Designing a minibinder against a DUF2190 family protein

The target is a DUF2190 family protein with this sequence: MPQPKFKGNVSSAGDFELDALTGEAIYQRVAAVQNIRTRFTIAQVNAGATLLSAVPGFKYRMVGCRAIAVGGAAGAVTTIDVLATQSASSVKLVAYAQASATQSTLLRDGASGGTILADGASYVANDANTAITVGKTGSSITTATHIDISFDYVVEPA

The starting binder has this sequence: SIELVLKEDIEVDLKGGKEIKIRVRVYEERDEKSGDSTYYILYYVEVFDKDGEVIMEQNLNLKKKEKKEAIETARKIAENTLENIVRDQLNN

Predicted complex (target, then binder):
Amino acid sequence: MPQPKFKGNVSSAGDFELDALTGEAIYQRVAAVQNIRTRFTIAQVNAGATLLSAVPGFKYRMVGCRAIAVGGAAGAVTTIDVLATQSASSVKLVAYAQASATQSTLLRDGASGGTILADGASYVANDANTAITVGKTGSSITTATHIDISFDYVVEPA
Amino acid sequence: SIELVLKEDIEVDLKGGKEIKIRVRVYEERDEKSGDSTYYILYYVEVFDKDGEVIMEQNLNLKKKEKKEAIETARKIAENTLENIVRDQLNN
Repeated sequence: MPQPKFKGNVSSAGDFELDALTGEAIYQRVAAVQNIRTRFTIAQVNAGATLLSAVPGFKYRMVGCRAIAVGGAAGAVTTIDVLATQSASSVKLVAYAQASATQSTLLRDGASGGTILADGASYVANDANTAITVGKTGSSITTATHIDISFDYVVEPA
Repeated sequence: SIELVLKEDIEVDLKGGKEIKIRVRVYEERDEKSGDSTYYILYYVEVFDKDGEVIMEQNLNLKKKEKKEAIETARKIAENTLENIVRDQLNN
């Protein structure tokens, strides 16, 4: 089983020792930008899937988000969406354009093919106790087998 | 001073050879001057496919002022995350 042992800020798989952290290391982890990465199947994206689960009493603020189409281009779809709830409305924090989602091309929030909300609104925290999800606009994704998402965020109290 | 006050590990095998590992820790940090405590929730998830490749990895770190709330939040996060992963895997 290939597991990275020291991935990102030492949050690596299996061999990480949460039990041995110092107080300063614990404090730094809570204050730091945090990450989730997920390889979604196209079935998961086409149906809608949870990227970050809701946490009672907390909000998420996106810092950055990257996406890659795997196994082929993201055909047929209009956009691949990273979604949040802001002011009780579903919003697209990032909408990745199909035309830019060629196989293995790295897409990111705010670059060409990675449309964000106007005036920095994609970097405003979501409503407390709501999830961050992934989905699509338009036809179902074809050709690609997976969409890899890497999402950087800060967790804020409500 | 820092003390570990909750340690929970959850491992679930899914159909198709996938595996979920969730690790949760809650630490109490006591301020020696004030005697006040802060509780840190450290949360880590890995999901493996049938070939052992990591297909999801997440850390989530929070703090709370009260022990009961910190423990309840830690367990609720683990429960919600497990439910969402299992549900999303059924949509494959």

Every structure and outcome described here is a computed prediction, and none has been measured in an experiment.

1. Does Glu46→Tyr + Glu57→Trp in the binder favour or disfavour binding to the target? It is predicted to disfavour binding strongly. In the starting design, Glu57 pairs its backbone with that of target Arg37 and also forms a salt bridge with it, while Glu46 has no stable contact. The variant cannot be placed reliably on the target. Trading the charge pair for a bulky ring is a plausible cause, though Tyr46 may contribute. The starting design remains the template, the best design so far, on which the next variant is built.

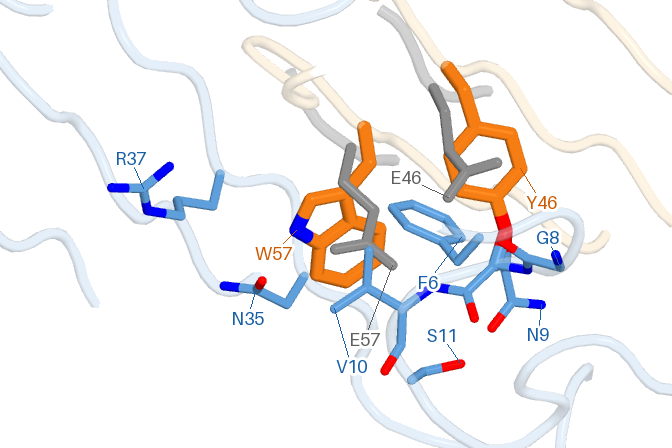
Glu57→Trp + Glu46→Tyr, with old side chains in gray, new ones in orange, and target residues including Phe6, Asn35 and Arg37 in blue. In every panel, a dashed line is a polar contact in that particular model; only those that persist from model to model count as bonds in the text.

2. Is Asn61→Asp + Lys63→Ala predicted to improve on the template? No, it is a long step backward. On the binder's fourth strand, Asn61 hydrogen bonds to target Arg29 and Gln34, and both it and Lys63 rest against target Val30. Their replacements only graze the target, and the binder shifts, making some new contacts but losing others with target Leu18, Asp19 and Gly23. Aspartate lacks asparagine's hydrogen-bond donor and alanine lacks lysine's reach, so either could be responsible.

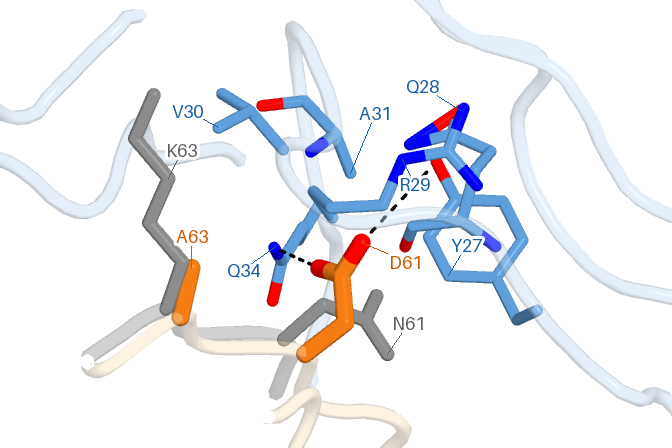
Asn61→Asp + Lys63→Ala beside target Arg29, Val30 and Gln34.

3. Is it true that Arg75→Phe + Leu82→Val would impair recognition of the target? No, recognition is predicted to improve. Neither position on the binder's helix has a lasting target contact before or after. Elsewhere, binder Gln58 gains a hydrogen bond to target Tyr153 and binder Asn91 meets target Ala47, while binder Asn92 loses its hydrogen bond to target Thr41 and its contact with Gln44. The benefit seems indirect, perhaps through how the helix settles, and cannot be assigned to either mutation alone. This variant becomes the template.

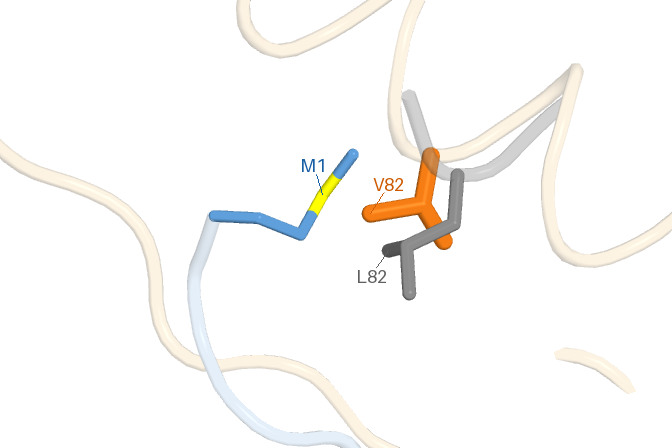
Leu82→Val, shown with target Met1.

4. Which way does the predicted affinity move with Met56→Asp + Asp88→Arg? Steeply downward. Binder Met56 lies against target Ile36 and Thr38, while binder Asp88 touches target Ala49 and hydrogen bonds to the backbone of Thr50. With both replaced, no dependable binding arrangement emerges. A charge beside the nonpolar Ile36 is probably costly, and arginine's side chain cannot accept a hydrogen bond as aspartate's does.

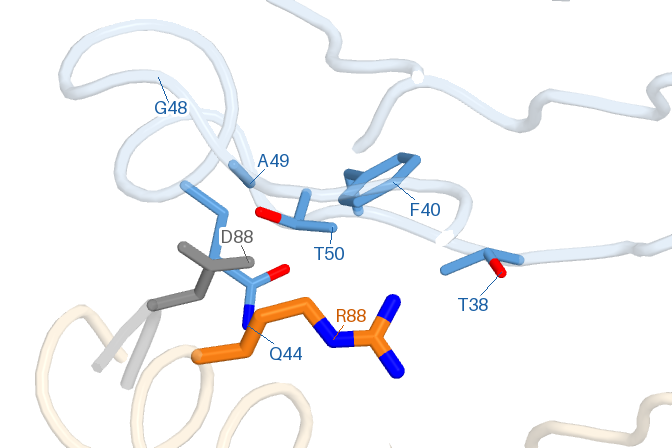
Asp88→Arg near target Gln44, Ala49 and Thr50.

5. Is predicted binding up, down or flat after Glu46→Asp + Leu62→Arg? Far down. Binder Leu62 nestles against target Phe58 and Val155. Arginine instead hydrogen bonds to the backbone of target Gly57, and the binder docks differently. Binder Glu46 only brushes target Ser12 and Ala13, and Asp46 holds no regular contact. The likelier culprit is therefore the charged side chain offered to a hydrophobic patch.

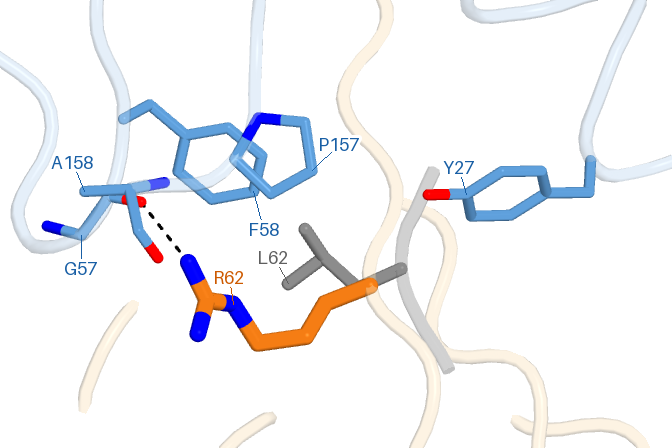
Leu62→Arg near target Gly57 and Phe58, with the template laid onto the variant's pose.

6. Does Lys7→Arg + Met56→Gln favour or disfavour binding? It is predicted to disfavour it. Binder Arg7 keeps lysine's salt bridge to target Asp19 and adds close contact with it, and binder Gln56 meets target Ile36 and Thr38 just as methionine does. The contacts alone do not explain the decline. Polar glutamine may suit that surface less well than methionine, which would also fit the result with aspartate in variant 4.

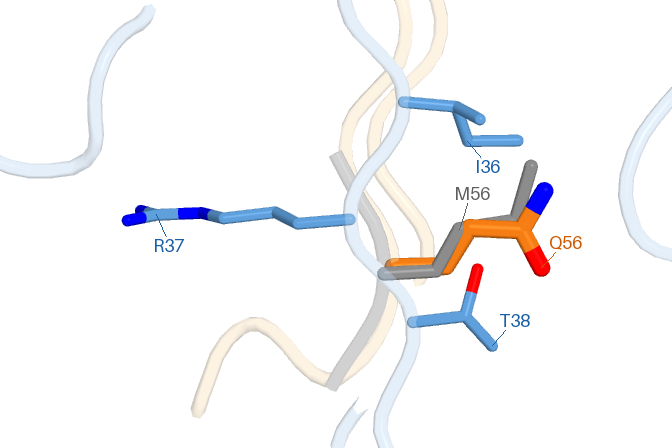
Met56→Gln beside target Ile36, Arg37 and Thr38.

7. Would you expect Tyr40→Arg + Leu60→Asn to improve on the template? The prediction is a large step backward. Binder Tyr40 leans on target Ile26 and Val30, and binder Leu60 sits against target Tyr153 and Val155. The variant has no trustworthy placement on the target. Both mutations bring polar groups to largely nonpolar surfaces, so lost hydrophobic packing is a reasonable explanation, though the share of each is unknown.

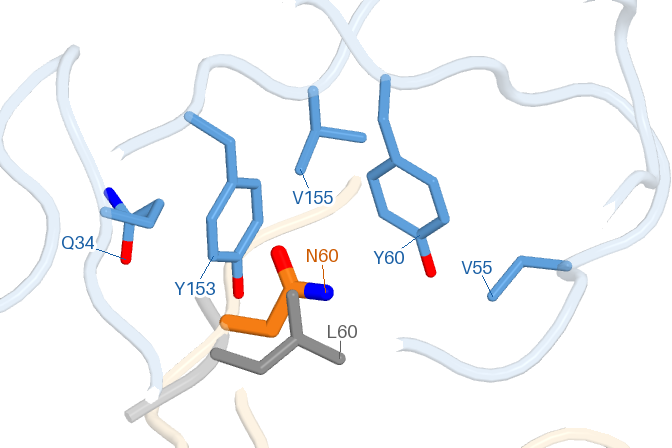
Leu60→Asn among target Val55, Tyr60, Tyr153 and Val155.

8. Is it true that Arg25→Lys + Lys64→Ile would impair recognition? No, modelled recognition improves. Binder Arg25 contacts target Leu18 and forms a salt bridge with Asp19, whereas Lys25 merely skims that loop. Binder Ile64 takes over lysine's contact with target Phe58, and the backbone of binder Asp88 gains a hydrogen bond to target Gln44. Isoleucine may be a better partner for the aromatic ring, outweighing the lost salt bridge, but neither mutation is tested alone. Both join the template.

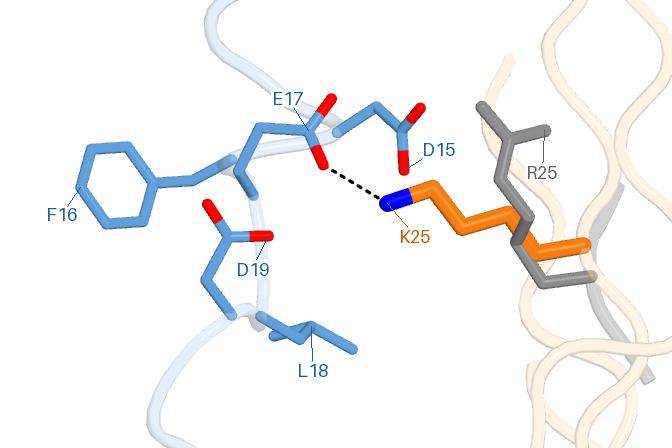
Arg25→Lys alongside target Asp15 through Asp19.

9. In which direction does the computed affinity move with Leu4→Lys + Ile77→Gln? Downward. Binder Leu4 has no stable target contact, and lysine there gains a salt bridge to target Asp19. However, binder Ile77 fits against target Val55, while glutamine only grazes Ser53 to Val55. Binder Gln58 also loses its hydrogen bond to target Tyr153, and binder Lys76 its contact with target Pro56. A looser fit along the helix may cost more than the new charge pair returns.

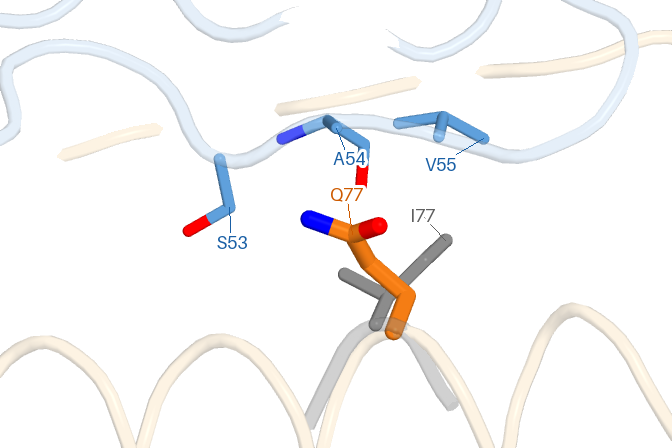
Ile77→Gln opposite target Ser53, Ala54 and Val55.

10. Up, down or flat: where does predicted binding go after Leu4→Lys + Ile71→Asp? Down. Binder Lys4 again forms a salt bridge with target Asp19, and binder position 71 has no consistent target contact as either residue, so the contacts do not account for the loss. Aspartate may destabilize the binder's helix, or replacing Leu4 may itself carry a cost, since both variants containing Lys4 fall behind.

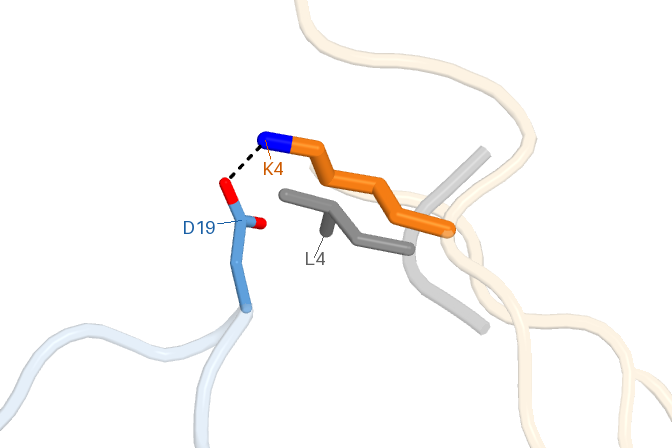
Leu4→Lys, shown with target Asp19.

11. Is binding favoured or disfavoured by Lys18→Arg + Ile77→Gln? It is disfavoured in the prediction. Binder position 18 has no regular target contact either way. Binder Gln77 again gives up isoleucine's close fit with target Val55, and binder Gln58, Leu60 and Lys76 lose interactions with target Tyr153, Val155 and Pro56, respectively. Similar losses with two different companion mutations suggest that position 77 needs a nonpolar side chain, although no variant isolates it.

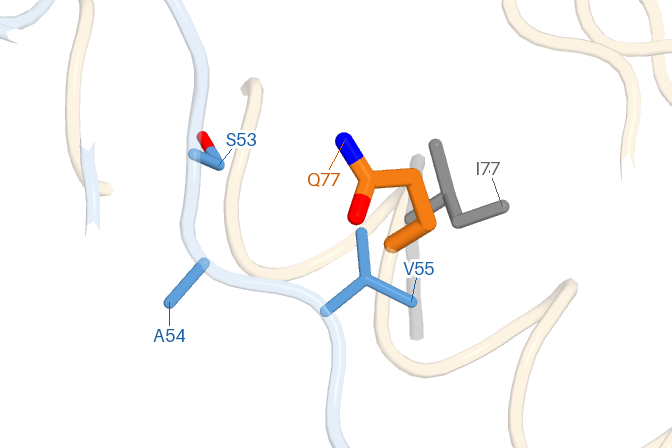
Ile77→Gln beside target Ser53 through Val55.

12. Is Tyr27→His + Leu62→Ala predicted to be an improvement on the template? No, it is a major setback. The binder's Tyr27 lies against target Leu18 and Ile26, and its Leu62 against target Phe58 and Val155. With the smaller replacements, no convincing complex forms. Both mutations remove nonpolar surface, which probably weakens packing. Together with variant 5, this suggests that position 62 needs size as well as hydrophobic character, though His27 may share the blame.

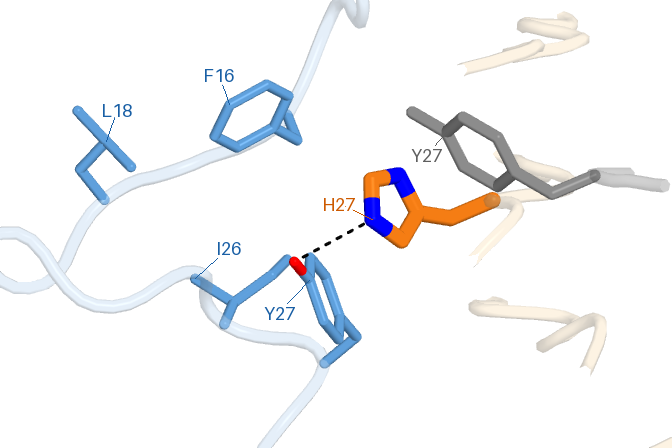
Binder Tyr27→His near target Phe16, Leu18, Ile26 and Tyr27.

13. Is it true that Ile2→Tyr + Glu57→Tyr would impair recognition? Yes, predicted recognition is impaired. Binder Tyr2 keeps contact with target Gly23 and Ile26 but not Thr22. Binder Tyr57 retains the backbone pairing with target Arg37 and rests against it, but cannot form the salt bridge. Binder Asn92 gains contacts with target Gln44, while binder Asp88 and Asn91 lose theirs with target Gln44 and Ala47, respectively. As in variant 1, an aromatic ring seems a poor substitute for the negative charge at position 57.

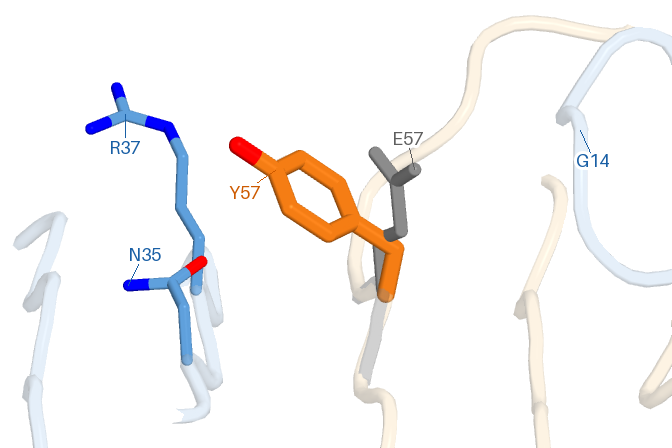
Glu57→Tyr with target Gly14, Asn35 and Arg37.

14. Which way does the modelled affinity move with Asn80→Phe + Val82→Lys? Sharply downward. Binder Asn80 hydrogen bonds to the backbone of target Ala54. Phenylalanine cannot do so and leans on target Pro56 instead, while binder Lys76 loses its contact with that proline. Binder position 82 still has no stable target contact. The missing hydrogen bond may matter, or Lys82 may disturb the binder's own fold.

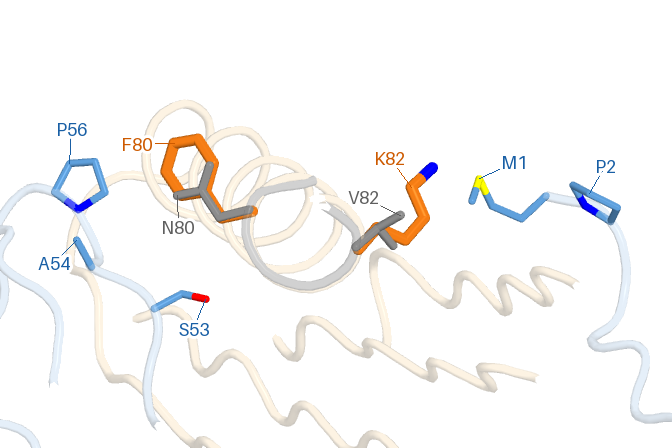
Asn80→Phe + Val82→Lys with target Met1, Pro2, Ser53, Ala54 and Pro56.

15. Is predicted binding up, down or flat after Ile10→Leu + Asn84→Thr? Down. Binder position 10 has no lasting target contact in either form, and binder Thr84 keeps asparagine's contact with target Thr50 and its hydrogen bond to Ser53. The losses lie nearby: binder Asn80 and Asp88 drop hydrogen bonds to target Ala54 and Gln44, respectively, and binder Asn91 leaves target Ala47. Threonine branches close to the backbone and may alter how the helix sits, though an effect of Leu10 cannot be excluded.

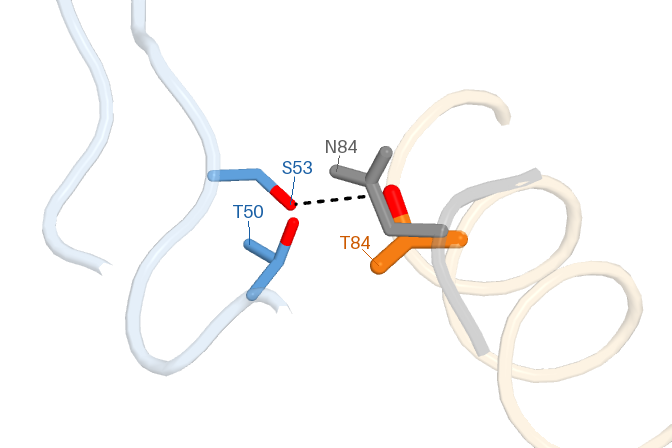
Asn84→Thr beside target Thr50 and Ser53.

The best design overall is variant 8, which carries Arg25→Lys + Lys64→Ile + Arg75→Phe + Leu82→Val. It is predicted to be far better than the starting design, and its interface is modelled with confidence.

Its sequence is: SIELVLKEDIEVDLKGGKEIKIRVKVYEERDEKSGDSTYYILYYVEVFDKDGEVIMEQNLNLKIKEKKEAIETAFKIAENTVENIVRDQLNN

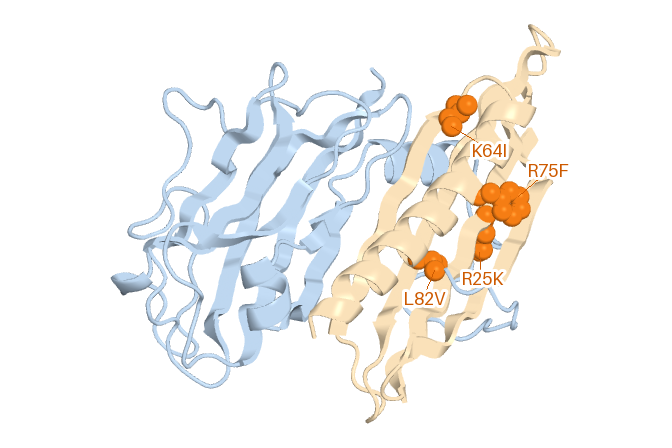
The whole final complex, with the target in pale blue, the binder in pale orange, and side chains that differ from the start as orange spheres.

What, then, does this target want from a binder? The predictions favour a strand, binder residues 55 to 59, whose backbone pairs with target Asn35, Arg37 and Arg39. Along and just beyond it, they favour a negative charge at position 57 for target Arg37, a neutral amide at 61 for the backbone of target Arg29, and nonpolar side chains nearby. These are Met56 on target Ile36, Leu60 and Leu62 on the patch of target Phe58, Tyr153 and Val155, and perhaps Ile64 on Phe58. Binder Tyr27 and Tyr40 add aromatic cover around target Ile26.

On the binder's helix, the predictions favour nonpolar Ile77 against target Val55, followed by the hydrogen-bonding Asn80, Asn84 and Asp88 facing target Ala54, Ser53 and Thr50. Phe75 and Val82 help as a pair, apparently indirectly.

Because every variant changes two residues, these individual preferences are inferences. Taken together, the predictions argue against making the hydrophobic contacts polar, charged or smaller, against replacing Glu57 or Asn80 with aromatic rings, and against giving up nonpolar side chains for an extra salt bridge to target Asp19.